The target was Immunity protein 22 from Bacteroidota.

Target sequence: MDSNYLPKTEIELEHWTSENCFNFNSYSINGNSIYEGFGIDKSGGLYIWYYTERGQKDNLKYFKTENEIIEYAFNQIKSDKWAKTHCIGFSTDINKCTDLKSELQKMNIEFFEDKIPYYGIDKPVYRVFVLGCDIQKTEHLKDKYYTEK

Starting minibinder sequence: SEAIRRRFYDLLFGGHPDIKISLARLRRRWAELVERFEAGEATADELEEARVIVEFIEANRDFLAEQLGPDVEVNDYFGYDPALGERIARAPLP

A model of the two together, with the target as the first chain:
Amino acid sequence: MDSNYLPKTEIELEHWTSENCFNFNSYSINGNSIYEGFGIDKSGGLYIWYYTERGQKDNLKYFKTENEIIEYAFNQIKSDKWAKTHCIGFSTDINKCTDLKSELQKMNIEFFEDKIPYYGIDKPVYRVFVLGCDIQKTEHLKDKYYTEK
Amino acid sequence: SEAIRRRFYDLLFGGHPDIKISLARLRRRWAELVERFEAGEATADELEEARVIVEFIEANRDFLAEQLGPDVEVNDYFGYDPALGERIARAPLP
């Protein structure tokens, strides 16, 4: 990743996010739909950085130029570790979680995990995540290990 | 109702993978529901949603403490009063 890179347009920002395999779970940059998070809107000759939650939209910052809002969005996304995090394991079966971690270790792929009470405290879901473009090497594993959806 | 409970868990855990983001959303929603409840304006659905939130907080205190870290107390984070939680749990549906 070029540490001096700075996109100036929405197209450049989208390319950068795609090349570095960022996800769009919390950011609406290229017209993607999100449930909650931040996005770019263009209205009345202004560029708007907004937050959205449950169909409500809250305009947070206004910019006069595309370059300004794209630089702002880039810095927000670049600093968000979750923007480059991909869930490839999602199961109530701890054995699947263990097997997936073993496969990732053999592939020399960095991962992290957590446990969430998705079906209540007594029936958690185990999640396993990979980072950045390691998703390209591991997405096929979701067929076996992403089963609780 | 069960549909409201399932929707709550899907929205809480199915949205953003960072649980702390989901907890911040939950904190805001709880505050909204409490305001409506205290004003006597909560609908049946809103009361049921508030009850699911009460149940979630009470059943998952260890999980929530782990997510929030040692410097943040669960009740303080949510502005959660256990006495109010009991009132909501026992309130008759409108």
């Amino acid at each position: 990743m070029d540490s001096n890179y700075l996109p100036k347009t929405e197209i450049e920002l989208e390319h950068w996010t795609s090349e570095n395999c960022f996800n769009f779970n919390s950011y609406s940059i290229n017209g993607n739909s999100i449930y909650e998070g931040f996005g770019i809107d263009k209205s009345g000759g202004l560029y708007i950085w907004y937050y959205t939650e449950r169909g409500q939209k809250d305009n947070l910052k206004y910019f006069k130029t595309e370059n300004e809002i794209i630089e702002y969005a880039f810095n927000q996304i670049k600093s968000d570790k979750w923007a480059k995090t991909h869930c490839i394991g999602f199961s109530t079966d701890i054995n699947k979680c263990t097997d997936l971690k073993s496969e990732l270790q053999k592939m020399n792929i960095e991962f992290f995990e957590d446990k969430i009470p998705y079906y209540g405290i007594d029936k958690p879901v185990y999640r396993v995540f990979v980072l950045g473009c390691d998703i390209q090497k591991t997405e096929h594993l979701k067929d076996k290990y992403y089963t609780e959806k | 109702s069960e549909a409201i409970r399932r929707r709550f868990y899907d929205l809480l855990f199915g949205g953003h993978p960072d649980i702390k983001i989901s907890l911040a959303r939950l904190r805001r929603r709880w505050a909204e529901l409490v305001e409506r409840f205290e004003a006597g304006e909560a609908t049946a659905d809103e009361l049921e949603e508030a009850r699911v939130i009460v149940e979630f907080i009470e059943a998952n205190r260890d999980f929530l403490a782990e997510q929030l870290g040692p410097d943040v107390e669960v009740n303080d984070y949510f502005g959660y009063d256990p006495a109010l939680g009991e009132r909501i749990a026992r309130a008759p549906l409108p």

All structures here were computed, and every effect on binding is a prediction rather than a measurement.

The first design put tyrosine in place of the binder's Phe13, and it ranked lower than the starting sequence, which remained the parent. From helix 1, Phe13 had rested against the target's Ile116, Pro117 and Tyr118. An added hydroxyl may suit that largely nonpolar patch poorly, but the variant gave no reliable pose in which to check.

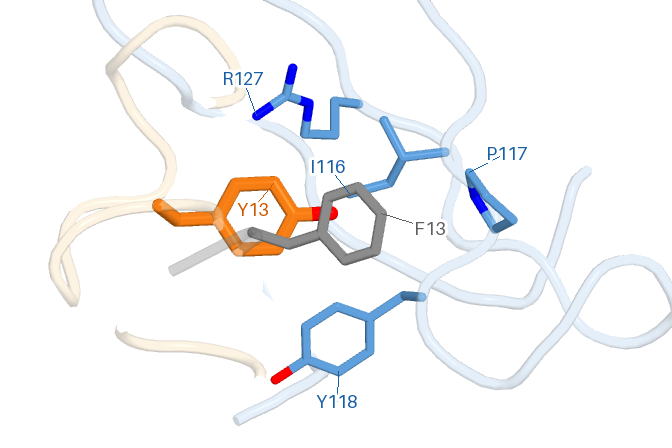
Tyrosine in place of Phe13 near target Ile116, Pro117 and Tyr118, with the old side chain gray, the new one orange and target residues blue. The close-ups each come from a single predicted structure, whose polar contacts are dashed; only those that persist from model to model count as bonds in the text.

Tyrosine in place of Asp10, together with histidine in place of Pro17, was predicted to boost binding. In the binder's loop, His17 kept proline's contact with target Trp82 and its backbone hydrogen bond to Arg127, while trading Asn25 for His86, Cys87 and Phe129. Tyr10 only grazed the target's Tyr118, to which aspartate had hydrogen-bonded. Broader loop packing may have helped, though the swaps were not tested separately. This design became the parent.

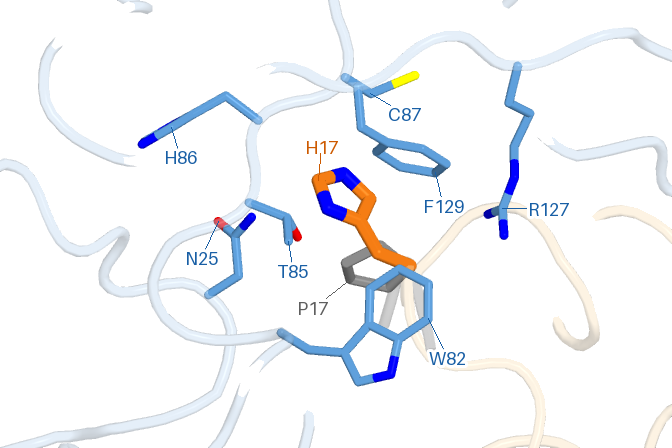
Histidine in place of Pro17, with target Trp82, His86, Cys87, Arg127 and Phe129.

With leucine in place of Arg6, predicted binding was sharply reduced. The arginine, on helix 1, had lain against the target's Tyr119, and the variant could not be placed with confidence. A short, branched side chain perhaps lacked the reach or charge to engage that ring.

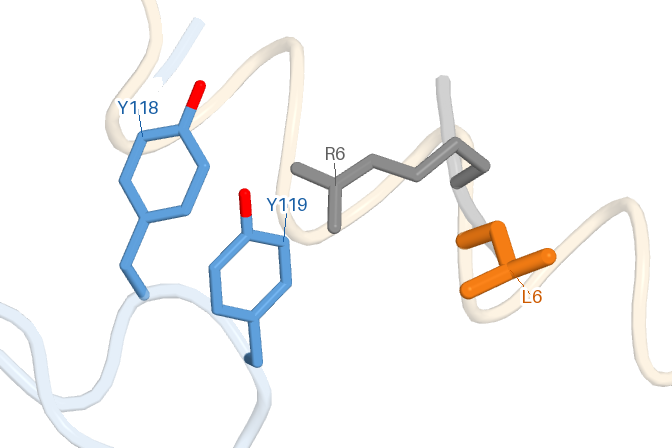
Leucine in place of Arg6, beside target Tyr118 and Tyr119.

The next design combined valine in place of Phe13 with tryptophan in place of Ile19, and it ranked far lower. Both original residues had touched the target's Ile116. Shrinking one and enlarging the other could have spoiled their shared fit, but no dependable pose emerged, and neither swap could be singled out.

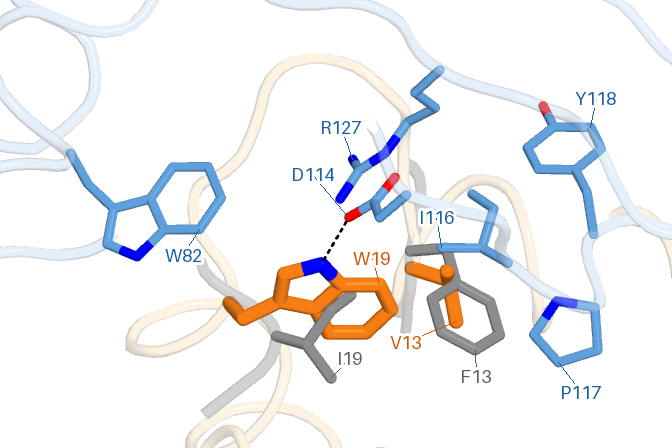
Valine in place of Phe13 and tryptophan in place of Ile19, near target Trp82, Ile116, Pro117 and Tyr118.

Leucine in place of Phe63 was strongly disfavored by the calculation. From helix 3, the phenylalanine had covered the target's Ile116 and Pro117. The variant's placement was uncertain, but since leucine is also hydrophobic, the result suggested that the ring's size or flat face mattered.

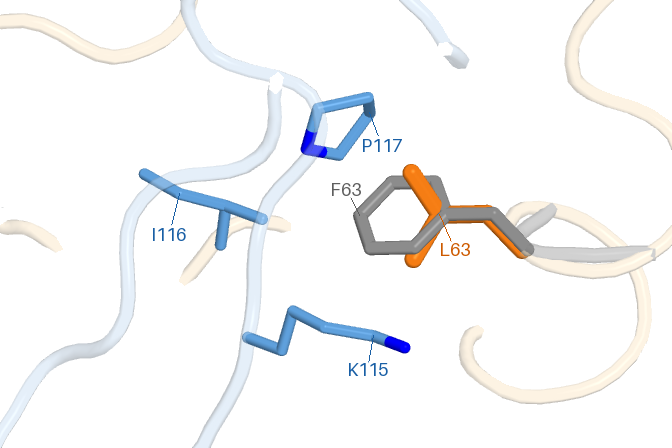
Leucine in place of Phe63, laid onto the parent's pose beside target Lys115, Ile116 and Pro117.

Glutamate in place of Arg6 and threonine in place of Asp18 were together predicted to destabilize the complex severely. In the parent, Arg6 had met the target's Tyr119, and Asp18 had leaned on the target's Trp82. One swap reversed a charge and the other brought a branched residue into the loop. No trustworthy model showed which mattered more.

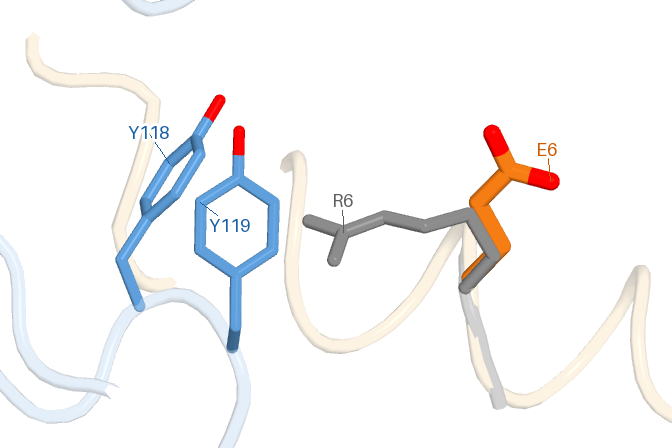
Glutamate in place of Arg6, laid onto the parent's pose near target Tyr118 and Tyr119.

Arginine in place of Ile21 ranked higher. On helix 2, isoleucine had offered only a nonpolar surface to the target's Glu36. Arginine instead formed a hydrogen bond to target Ser26 and a salt bridge with Asp80, so a long, positive side chain appeared better matched to this acidic, polar region. The swap was carried forward.

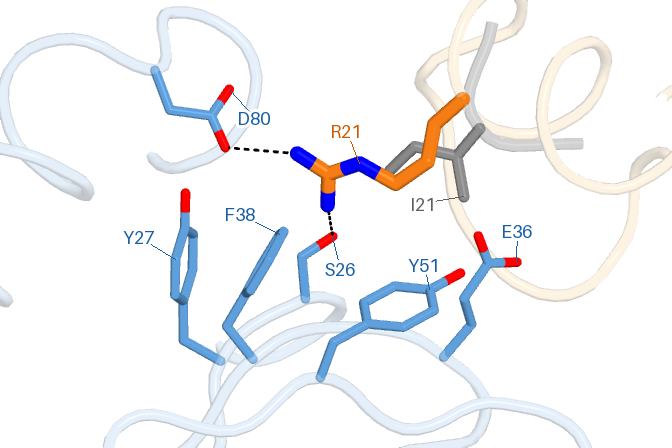
Arginine in place of Ile21, among target Ser26, Glu36 and Asp80.

Glutamate in place of His17 improved predicted binding and joined the parent. It gave up histidine's hydrogen bond to target Asn25 and contact with Thr85, but preserved the packing against Trp82 and Phe129 and the backbone hydrogen bond to Arg127. The binder's Ile19 also came against Arg127. A negative charge near that target arginine may have helped, although no salt bridge appeared.

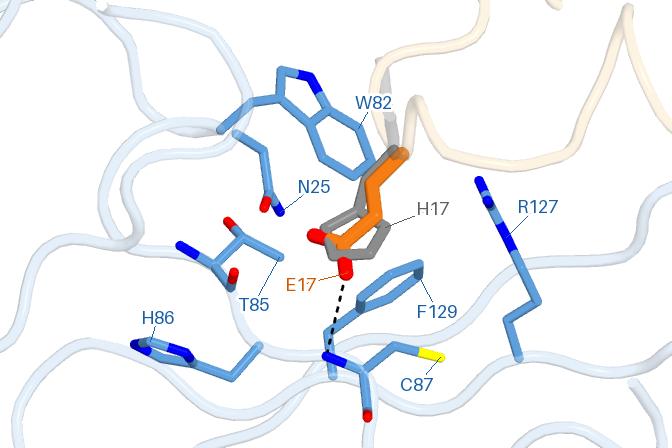
Glutamate in place of His17, with target Asn25, Trp82, Thr85, Arg127 and Phe129.

Tryptophan in place of Phe13 was predicted to diminish binding. The larger ring still met the target's Ile116, Pro117 and Tyr118, but its neighbors on helix 1 lost contacts: Arg6 with target Tyr118 and Tyr119, and Tyr9 with target Pro117. The extra bulk seemed to be accommodated at their expense.

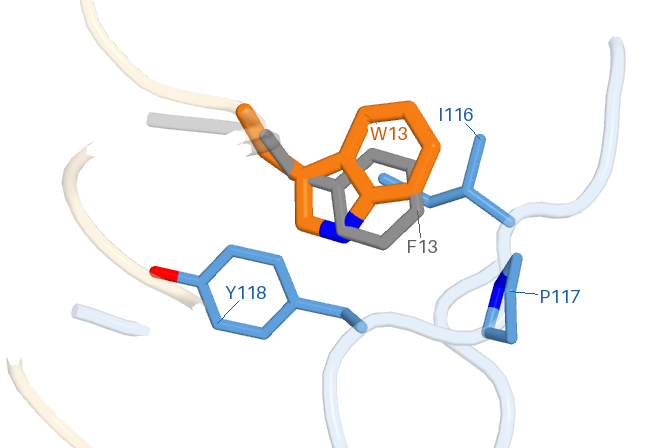
Tryptophan in place of Phe13, beside target Ile116, Pro117 and Tyr118.

A design with histidine in place of Tyr9 and serine in place of His16 was favored by the calculation. Tyr9 had spread across the target's Pro117, Tyr118 and Gly120, whereas His9 settled against Tyr118 and hydrogen-bonded to its backbone. Ser16 gave up histidine's packing against target Glu36 and bonded to it through the binder's main chain. Meanwhile, binder Tyr10 reached target Tyr35, and binder Arg6 let go of Tyr118 and Tyr119. The new hydrogen bonds may have outweighed these losses, and both swaps passed into the parent.

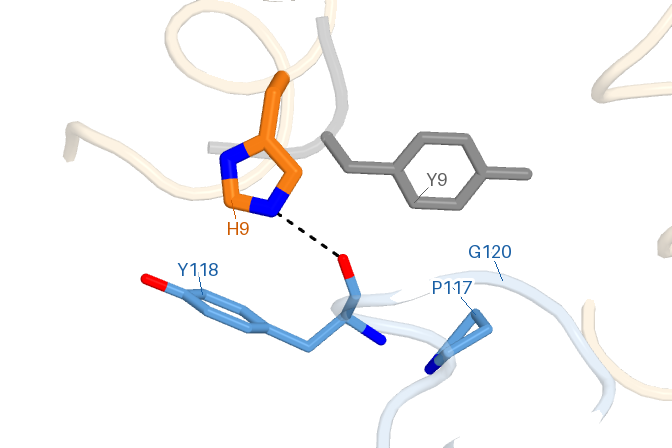
Histidine in place of Tyr9, with target Pro117, Tyr118 and Gly120.

Tyrosine in place of His9, paired with leucine in place of Ala50, left predicted binding about the same, so the parent was kept. Tyr9 recovered its broader packing but lost the hydrogen bond to the backbone of target Tyr118. Position 50, on helix 3, made no consistent target contact with either side chain. Unless leucine had an indirect effect, the two options at position 9 were probably comparable.

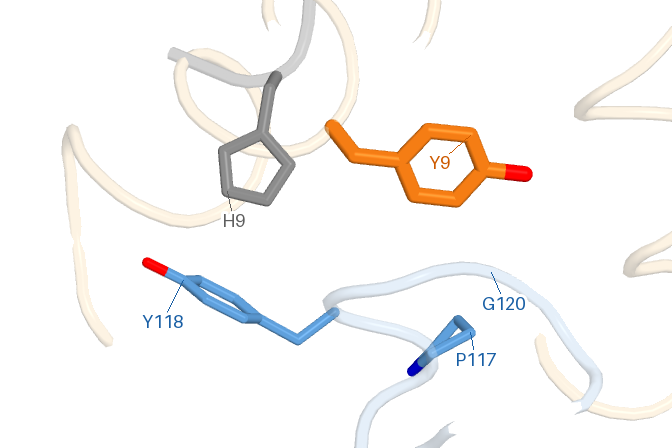
Tyrosine in place of His9, near target Pro117, Tyr118 and Gly120.

With serine in place of Asp18, the design ranked far lower. Serine still touched the target's Trp82 but lacked aspartate's hydrogen bond to it. The binder shifted, and although new contacts formed, its Glu17 left Trp82 and its Ser16 left target Glu36. The carboxylate had probably helped hold the loop in register.

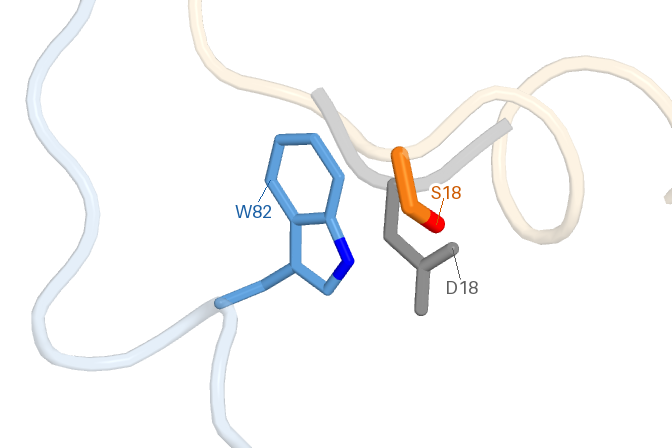
Serine in place of Asp18, beside target Trp82.

Asparagine in place of Arg29 was predicted to diminish binding greatly. On helix 2, Arg29 had lain against the target's Arg54 despite their like charges, and asparagine replaced that pairing with a hydrogen bond. This apparently sensible exchange did not explain the result. The cost may have arisen elsewhere, since the binder's Ser16 and Arg21 both lost polar links to target Glu36.

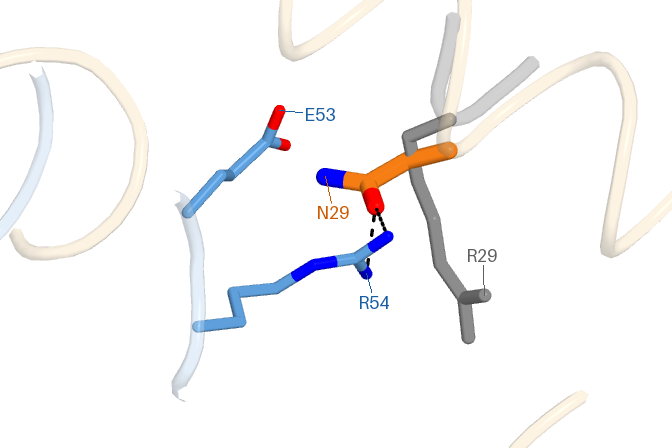
Asparagine in place of Arg29, with target Glu53 and Arg54.

Methionine in place of Arg28 was heavily disfavored. The arginine had hydrogen-bonded to the target's Tyr51 and formed a salt bridge with Glu53, whereas methionine found no lasting partner. Farther along helix 2, the binder's Arg29 and Glu32 lost interactions with target Arg54. Length without the charged tip was apparently insufficient.

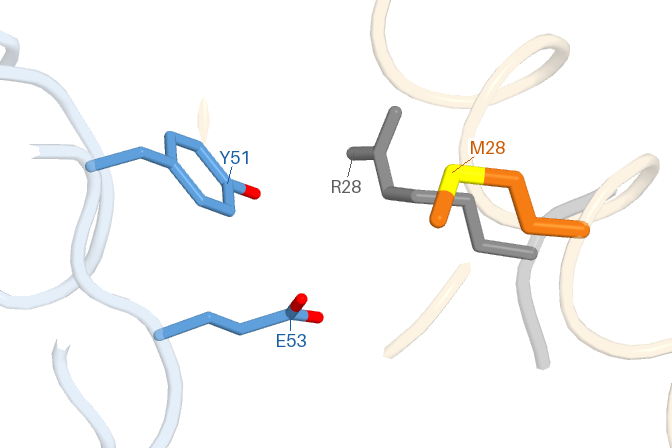
Methionine in place of Arg28, near target Tyr51 and Glu53.

Valine in place of Phe13, this time alone, greatly reduced predicted binding. The binder moved, and valine touched the target's Phe90 instead of Ile116, Pro117 and Tyr118. It was probably too small to cover the surface that phenylalanine had occupied.

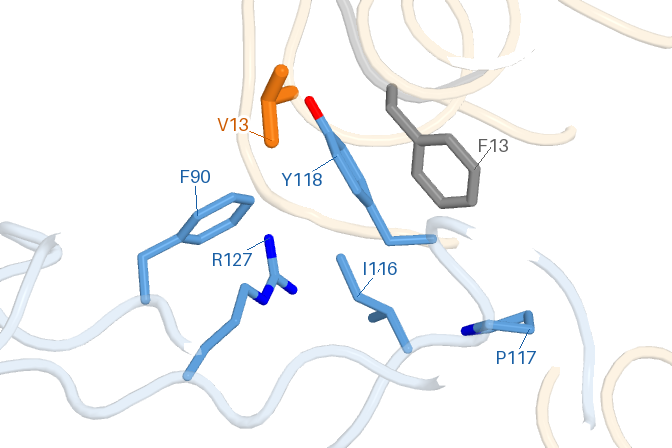
Valine in place of Phe13, with target Phe90, Ile116, Pro117 and Tyr118.

Valine in place of Glu17 and glutamine in place of Asp18 produced a design that ranked far below the parent. Both acidic residues had contacted the target's Trp82, and the swaps removed both charges from the loop. Its fit may have been disrupted, but the modeled complex was too uncertain to show how.

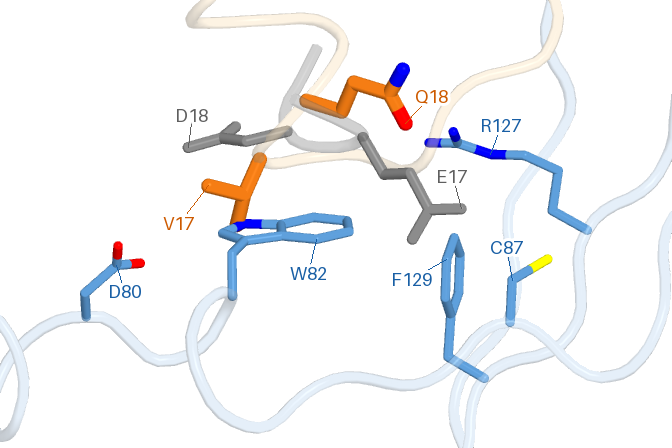
Valine in place of Glu17 and glutamine in place of Asp18, laid onto the parent's pose near target Trp82, Arg127 and Phe129.

Histidine in place of Glu17 was predicted to destabilize the complex. It retained the contacts with target Trp82, Phe129 and Arg127 and added a hydrogen bond to Thr85, but the binder's Ser16 lost its bond to target Glu36. This agreed with the earlier preference for glutamate, possibly a matter of charge.

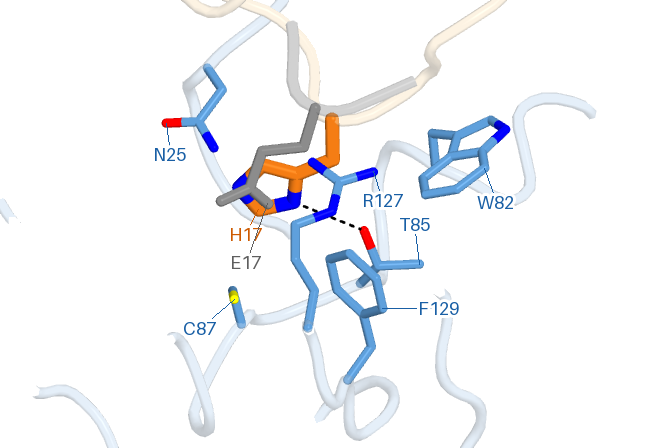
Histidine in place of Glu17, among target Trp82, Thr85, Arg127 and Phe129.

The best design was therefore the parent carrying His9, Tyr10, Ser16, Glu17 and Arg21. It ranked far higher than the start, and its interface was modeled with confidence.

Final sequence: SEAIRRRFHYLLFGGSEDIKRSLARLRRRWAELVERFEAGEATADELEEARVIVEFIEANRDFLAEQLGPDVEVNDYFGYDPALGERIARAPLP

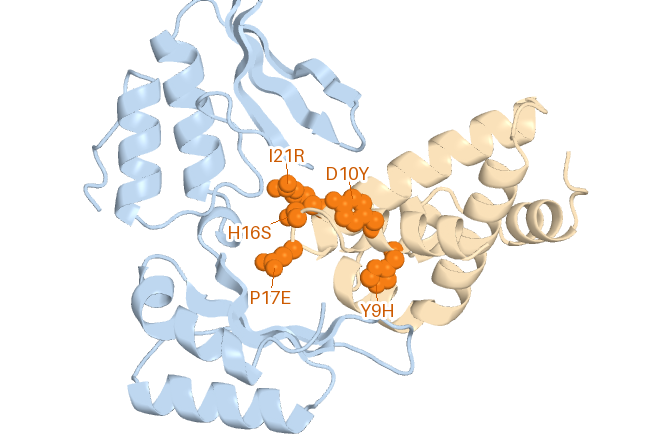
The whole final complex, with the target pale blue, the binder pale orange and side chains that differ from the start as orange spheres.

Taken together, the predictions favored aromatic packing over the target's Ile116, Pro117 and Tyr118. Phenylalanine at binder position 13 was preferred to smaller, larger and hydroxyl-bearing alternatives, and at position 63 it was preferred to leucine. Position 9 appeared to accept histidine or tyrosine. Replacing binder Arg6 was disfavored while it touched target Tyr119, although the best design lacked that contact.

In the binder's loop, the calculations favored acidic residues against the target's Trp82: glutamate at position 17, near target Arg127, and a hydrogen-bonding aspartate at 18. On helix 2, they favored arginine at 21, facing target Ser26, Glu36 and Asp80, and at 28, facing target Tyr51 and Glu53. By these predictions, the swaps to avoid were those that resized the phenylalanines, neutralized the acidic loop or removed these arginines, and the same held for the binder's Arg29, even though it sat beside a like charge.